# Nanobody substitutions against a VWFA domain-containing protein

The nanobody covers a surface of its target, a VWFA domain-containing protein, where a helical stretch lies beside a strand. The helical part mixes glycine and alanine with methionines and acidic side chains, while the strand offers backbone groups for hydrogen bonding.

Target sequence, which may be a single domain of the protein: MDLLVVVDGVTDYGAWRKVFDEDEGERAKFADSMEAGPLDNDKVAIVAYGVDMEAMGAFMGTPEFAERTSSIQTGVNLYNLEALSQ

Starting nanobody (VHH): QVQLVESGGGMVQPGGSLRLSCAASGFSFNDLAMSWVRRAPGKGPEWVSDILIRSGKTYYADSVKGRFTISRDNAKNTLYLQMNSLKPEDTALYYCVKNDIVGSSFAQSWGQGTQVTVSS

This is the structural model for those sequences.
Amino acid sequence: MDLLVVVDGVTDYGAWRKVFDEDEGERAKFADSMEAGPLDNDKVAIVAYGVDMEAMGAFMGTPEFAERTSSIQTGVNLYNLEALSQ
Amino acid sequence: QVQLVESGGGMVQPGGSLRLSCAASGFSFNDLAMSWVRRAPGKGPEWVSDILIRSGKTYYADSVKGRFTISRDNAKNTLYLQMNSLKPEDTALYYCVKNDIVGSSFAQSWGQGTQVTVSS
């Protein structure tokens, strides 16, 4: 599944990016690729390809993930990515 | 709303076994995974095991691999944790957790927990 993930509450993109990069090995277990960049209003956009949704949900649901991320973000919203009609 | 009710906790001696159950009820749109999380006295929550809902794949923390088995009965909507070779370090309040998508948001439901005590 291909996703747009919008991350809220990212007041320090540098700190957020450091955690994101440190988790690359874990993300590779459930996604083919992810690209991330800052948005206005303390947000980050992640474009994720080839996502195993169940494995991602399990990863994001761990208390260890909450511990690493609770000071650098406040939430995520997930949207399905589909190419416009061919 | 999802409701989760754990049972099967109790006191056992080291080396003993217990089987925890978690009955799930209520409405959920996009079930992703169910998990066991434990909280030992004086410690923060610790992830124990996952089962992925559609694929059935299972994962374990290193501290429990080979001793604990997570399983799910889809017909009864019940999650299980078979705990063998229990150690004093396994003493904790064990929570059933369900990870879902509701609308665009990641959502998590927790049970009340069931106490496991391993002592001589």
């Amino acid at each position: 599944m291909d996703l747009l993930v919008v991350v809220d509450g990212v007041t320090d993109y540098g700190a957020w990016r450091k955690v994101f990069d440190e988790d690359e090995g874990e993300r590779a277990k459930f996604a083919d690729s992810m690209e991330a960049g800052p948005l206005d209003n303390d947000k980050v956009a992640i474009v994720a390809y080839g996502v195993d949704m169940e494995a991602m949900g399990a990863f994001m649901g761990t208390p260890e993930f909450a511990e690493r991320t609770s000071s650098i973000q406040t939430g995520v919203n997930l949207y399905n990515l589909e190419a416009l009609s061919q | 709303q999802v409701q989760l009710v754990e049972s099967g906790g109790g006191m056992v001696q080291p080396g003993g076994s217990l089987r925890l159950s978690c009955a799930a009820s209520g409405f959920s749109f996009n079930d992703l995974a169910m998990s066991w999380v434990r909280r030992a006295p004086g410690k923060g929550p610790e992830w124990v095991s996952d089962i992925l809902i559609r694929s059935g794949k299972t994962y374990y923390a290193d501290s429990v691999k080979g001793r604990f088995t997570i399983s799910r009965d889809n017909a009864k909507n019940t999650l299980y944790l078979q705990m063998n070779s229990l150690k004093p370090e396994d003493t904790a309040l064990y929570y059933c957790v369900k990870n879902d998508i509701v609308g665009s948001s990641f959502a998590q439901s927790w049970g009340q927990g069931t106490q496991v005590t391993v002592s001589s």

All structures and binding outcomes here are computed predictions, and none comes from an experiment. Residues are numbered sequentially along each chain, without an antibody numbering scheme.

At the start, the binder's CDR1 and CDR2 loops cover the target helix from M53 to A58. Framework residues V37, P45 and W47 gather around target P63, and CDR3 spans from target G57, M60 and G61 to the strand at N77, L78 and Y79. Each step makes one substitution in the working design, the highest-ranked sequence so far.

## Step 1: L52F

L52F in CDR2 gives a far poorer predicted binder than the starting design. The leucine rests against target E54 and A55, whereas the phenylalanine variant cannot be placed reliably. A rigid ring may be too large to sit so close to the helix. The working design keeps L52.

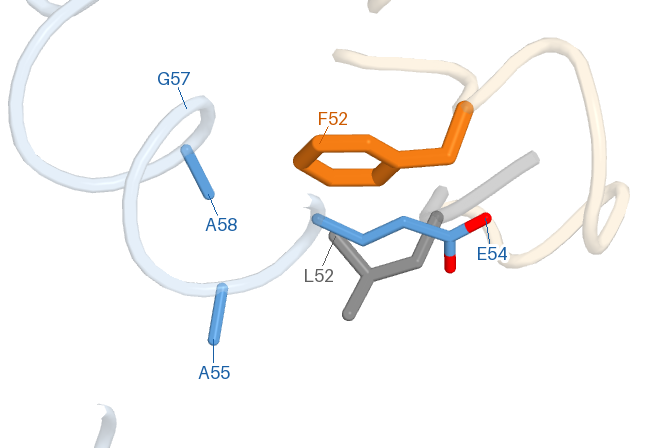
L52F beside target E54, A55, G57 and A58, with the old side chain in gray, the new one in orange and target residues in blue. Only one of the repeated predictions is pictured each time, with dashes for its possible hydrogen bonds; only those that persist from model to model count as bonds in the text.

## Step 2: F106Q

With F106Q in CDR3, predicted binding is much weaker. The phenylalanine lies across target G57, M60 and G61, where the glycines leave a flat patch of helix open to a ring. Glutamine yields no dependable pose, probably because a flexible, polar side chain covers that patch poorly. F106 stays.

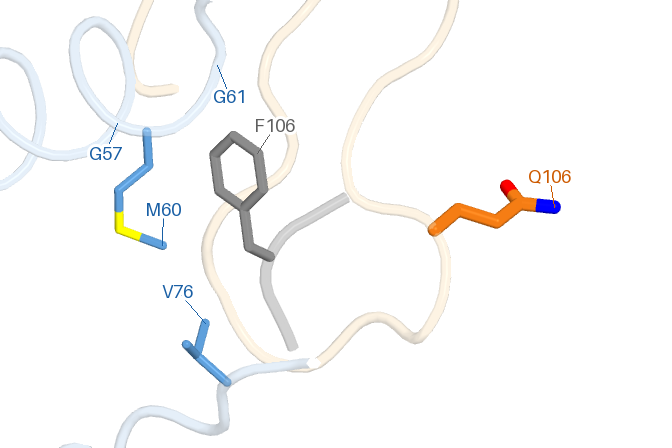
F106Q overlaid on the earlier design's pose, with target G57, M60, G61 and V76.

## Step 3: L32K

The CDR1 substitution L32K ranks far lower and is dropped. Leucine contacts target M53, E54 and G57, and with lysine the docking becomes uncertain. Although the glutamate might seem to invite a positive charge, nonpolar contact beside the methionine appears to matter more.

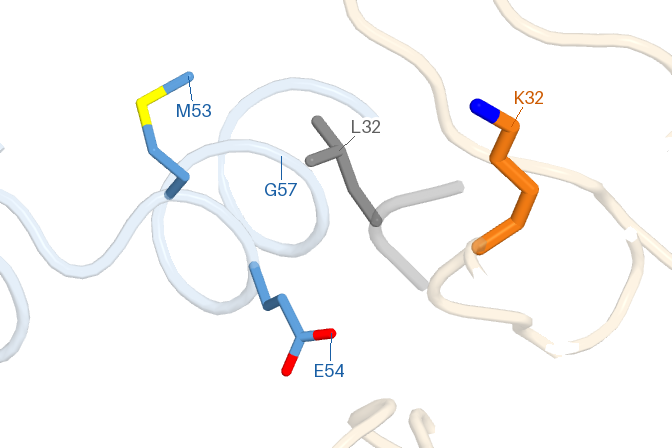
L32K superimposed on the earlier pose, beside target M53, E54 and G57.

## Step 4: I53Y

I53Y in CDR2 comes out far behind in the prediction. The isoleucine only grazes target E54, so its contacts do little to explain why the tyrosine variant lacks a trustworthy pose. An effect on the shape of the loop is possible. The binder retains I53.

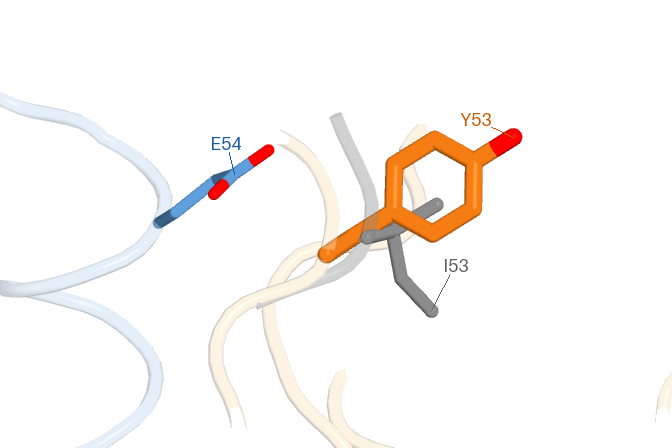
I53Y next to target E54.

## Step 5: S105R

S105R in CDR3 makes a better predicted binder. Serine hydrogen-bonds to target N77. Arginine exchanges that bond for a salt bridge with target D8, a hydrogen bond to the backbone of T74 and contact with G75.

Its neighbours also gain: binder S104 hydrogen-bonds to target Y79, and the backbone of binder F106 pairs with that of target V76. The long, charged side chain seems to anchor CDR3 along the strand. R105 enters the working design.

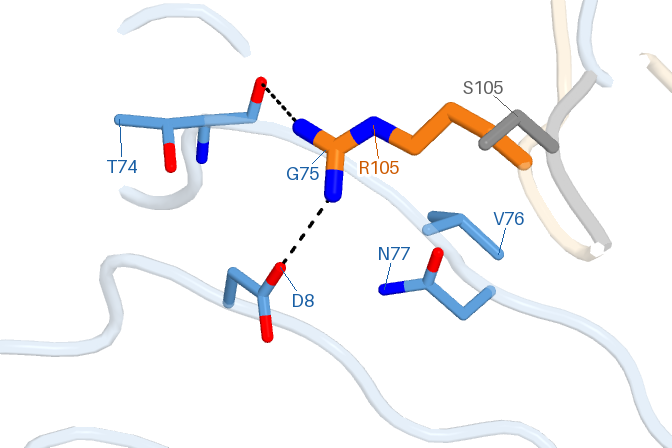
S105R with target D8, T74, G75, V76 and N77.

## Step 6: L32H

The predicted effect of L32H is strongly negative. Leucine's fit against target M53, E54 and G57 gives way to an ill-defined complex. Histidine and lysine differ in shape but are both more polar than leucine, which suggests that this site prefers an aliphatic side chain. L32 remains.

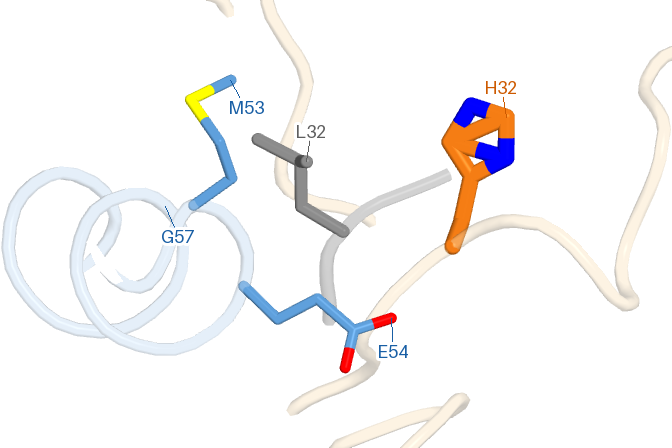
L32H placed on the earlier pose, near target M53, E54 and G57.

## Step 7: A33Y

A33Y in CDR1 ranks far below the working design and is set aside. The binder's alanine meets target A58, and contact between such short side chains implies that the backbones lie close together. Tyrosine probably has no room there, and the prediction finds no convincing placement for the variant.

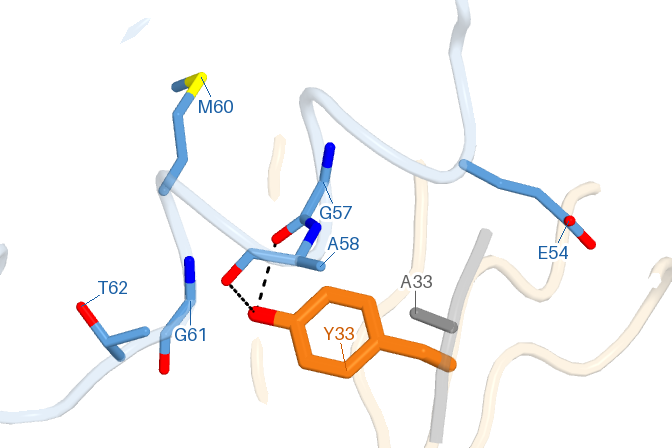
A33Y among target E54, G57, A58, M60, G61 and T62.

## Step 8: R105Y

Predicted binding is far weaker with R105Y. Arginine ties CDR3 to target D8, T74 and G75, while the tyrosine variant has no reliable binding geometry. A neutral ring cannot form the salt bridge, and its bulk may also fit badly beside the strand. R105 is kept.

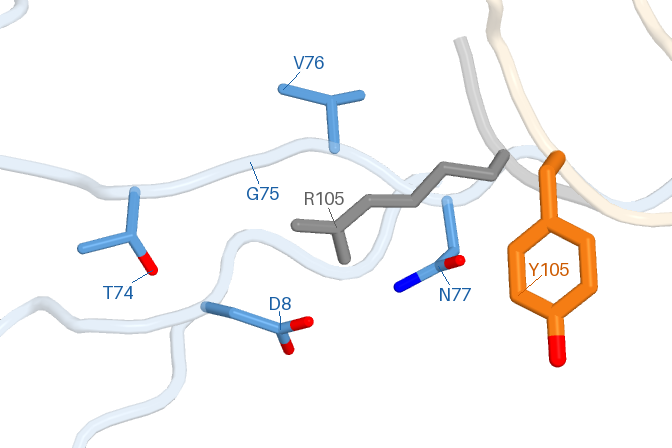
R105Y overlaid on the earlier pose, with target D8 and T74 through N77.

## Step 9: F106R

F106R produces a much poorer predicted binder. Phenylalanine now both covers target G57, M60 and G61 and shares a backbone hydrogen bond with target V76. With arginine, the pose is in doubt. Together with the glutamine result, this points to a need for a hydrophobic side chain between helix and strand, and F106 stays in place.

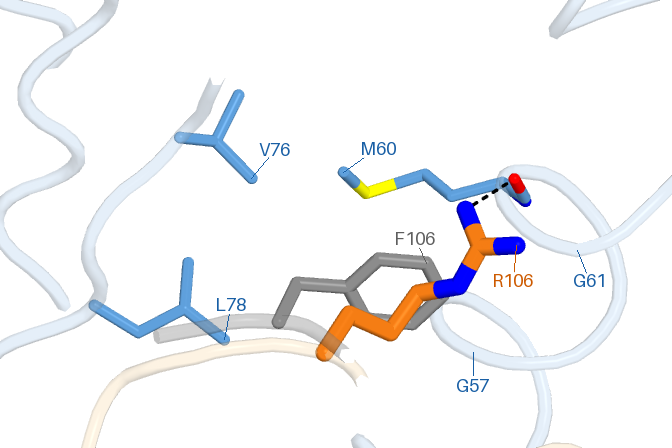
F106R with target G57, M60, G61, V76 and L78.

## Step 10: L52K

L52K falls far behind in the prediction and is not carried forward. Leucine's contact with target E54 and A55 is replaced by no clear arrangement, despite the acidic residues nearby. Since phenylalanine also fares badly, the position seems to need both nonpolar character and moderate size.

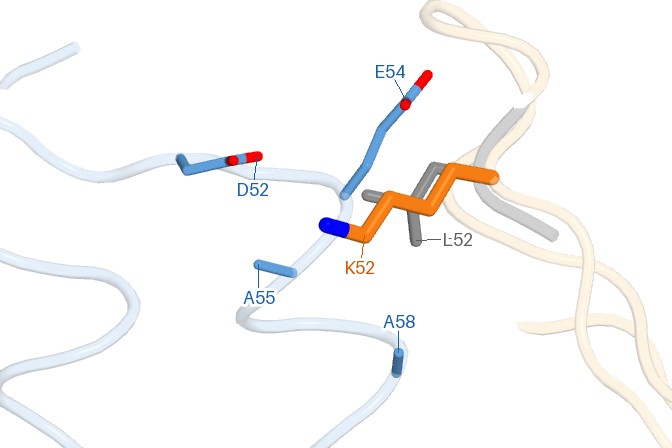
L52K near target D52, E54, A55 and A58.

## Step 11: A33F

A33F has a large negative predicted effect. Alanine sits against target A58, and phenylalanine, like tyrosine, leaves the complex unresolved. The tyrosine hydroxyl is therefore unlikely to be the main problem, and the bulk of the ring is the likelier cause. The working design keeps A33.

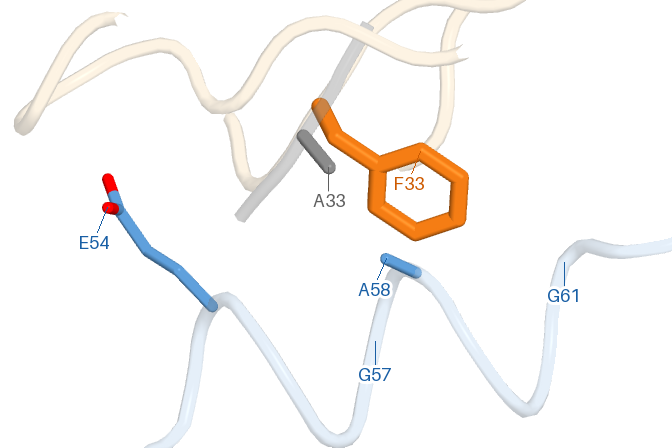
A33F beside target E54, G57, A58 and G61.

## Step 12: R54K

R54K in CDR2 ranks higher and joins the working design. Going into this step, the binder's arginine lies against target E54, hydrogen-bonds to it through its own backbone and forms a salt bridge with it. Lysine preserves the packing and the backbone bond but lacks the salt bridge. That bridge appears dispensable, although the contacts do not show why lysine is preferred.

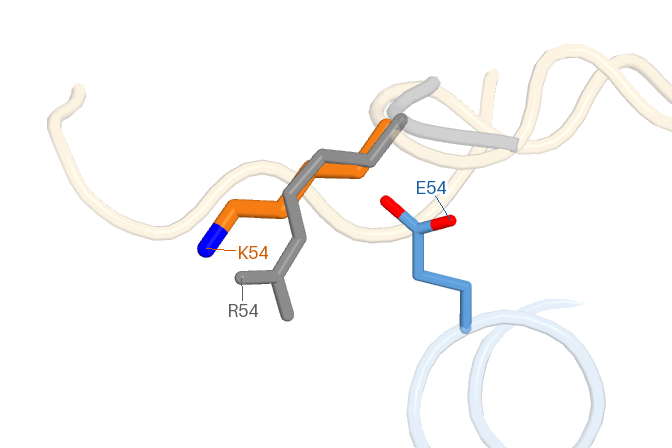
Binder substitution R54K next to target E54.

## Step 13: N99S

With N99S in CDR3, the design is a far poorer predicted binder. Asparagine lightly brushes target G57, A58 and G61. Serine still skims the glycines but no longer reaches A58, and binder Q108 settles against target G61. These small shifts do not account for so large a drop, though asparagine might help support the loop's conformation. N99 is retained.

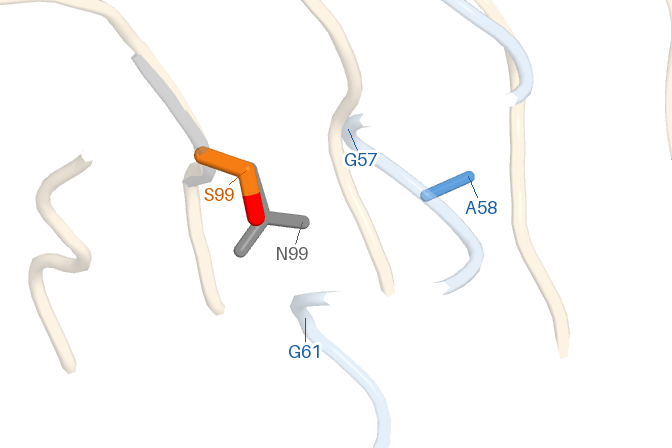
N99S with target G57, A58 and G61.

## Step 14: D100F

D100F in CDR3 comes out ahead in the prediction and is carried forward. Neither residue makes a persistent contact with the target, so no direct interaction explains the gain. Removing a negative charge may help against an acidic target, or phenylalanine may favor a useful loop shape. This step cannot separate those possibilities.

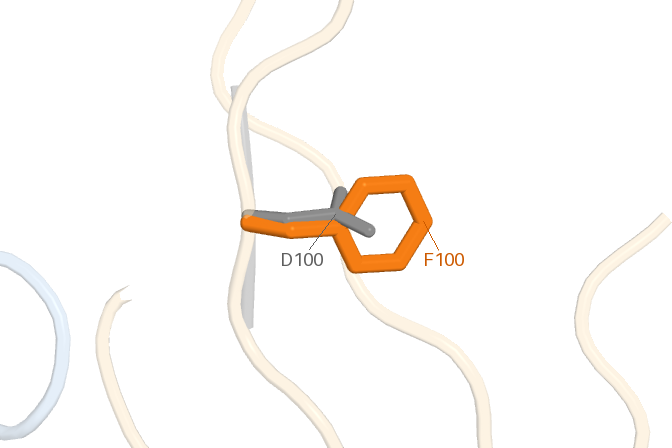
D100F, with no target residue near enough to be drawn.

## Step 15: S55R

S55R in CDR2 weakens predicted binding. The backbone hydrogen bond to target E54 survives, and arginine adds a salt bridge with target D52, so the contacts alone would suggest the opposite result. Confining a long side chain next to the binder's positively charged K54 may cost more than the new pair returns. S55 stays.

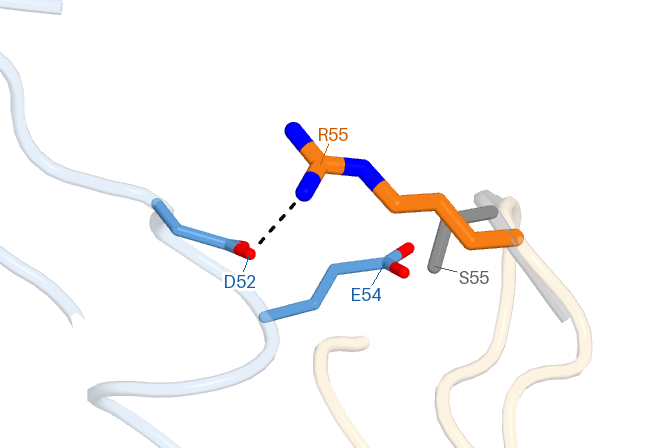
S55R beside target D52 and E54.

## Step 16: R105H

R105H ranks lower than the working design, which keeps its arginine. Histidine hydrogen-bonds to target N77, as the original serine does, and gives up the contacts with target D8, T74 and G75. The backbone bond between binder F106 and target V76 also disappears. This reversal supports the idea that arginine's reach and charge help hold the neighbouring backbone against the strand.

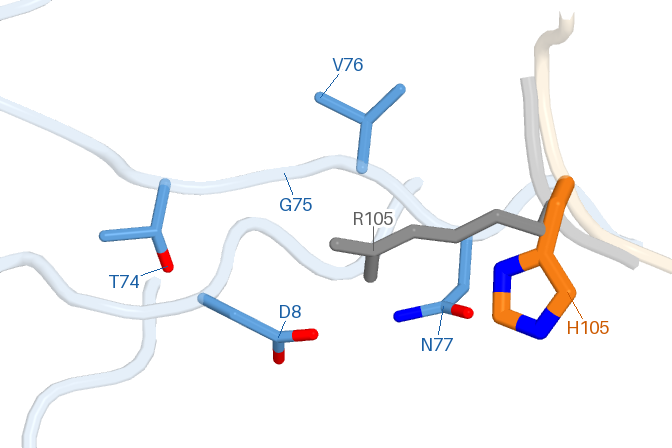
R105H with target D8, T74, G75, V76 and N77.

## Step 17: S104N

The predicted effect of S104N in CDR3 is negative. Serine hydrogen-bonds to target N77, pairs backbones with L78 and rests against Y79. Asparagine keeps the backbone pairing and hydrogen-bonds to Y79 instead of N77.

The change spreads to other binder residues. R105 gains a hydrogen bond to target N77 but loses its salt bridge with target D8. F106 picks up target M56 and L78, while L32 loses target G57 and I101 loses target L78. The larger side chain seems to shift how the loop sits, and the lost salt bridge may be part of the cost. S104 remains.

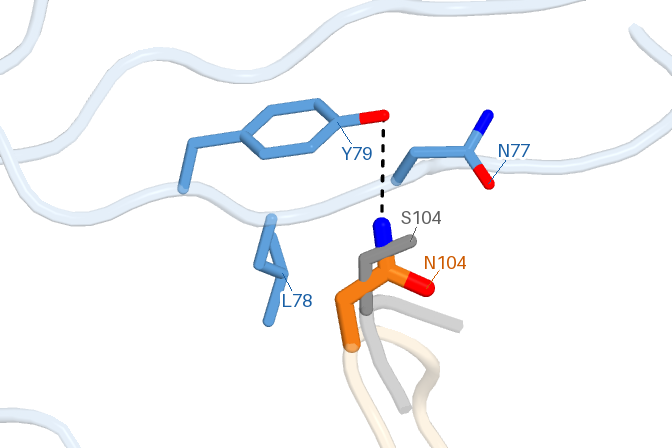
S104N beside target N77, L78 and Y79.

## The resulting design

The best design carries S105R, R54K and D100F, and it ranks far higher than the start in predicted binding.

Its sequence: QVQLVESGGGMVQPGGSLRLSCAASGFSFNDLAMSWVRRAPGKGPEWVSDILIKSGKTYYADSVKGRFTISRDNAKNTLYLQMNSLKPEDTALYYCVKNFIVGSRFAQSWGQGTQVTVSS

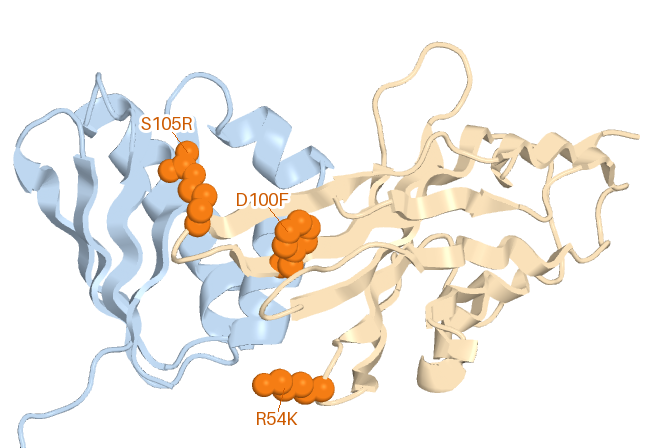
The whole final complex, with the target in pale blue, the binder in pale orange and side chains that differ from the start as orange spheres.

## What the predictions favor on this target

Along the target helix, the predictions favor closely fitted nonpolar side chains: binder L32 against target M53, E54 and G57, binder L52 against target E54 and A55, and a small A33 opposite target A58. The ring of binder F106 suits the flat patch at target G57, M60 and G61. The framework contacts around target P63 persist, but no step tests them.

Along the strand, they favor backbone pairing with target V76 and L78, supported by a small polar serine at binder position 104 and an arginine at 105 that reaches target D8. Elsewhere in the binder they prefer I53, K54, N99 and F100 to the alternatives tried, for reasons the contacts leave open.

The changes to avoid in the binder are aromatic rings at 33, 52 and 105, polar or charged replacements for L32, L52 and F106, and asparagine at 104. An extra salt bridge is not sufficient grounds for a substitution: the one to target D8 accompanies stronger predicted binding, while at binder positions 54 and 55 the variants without one rank higher.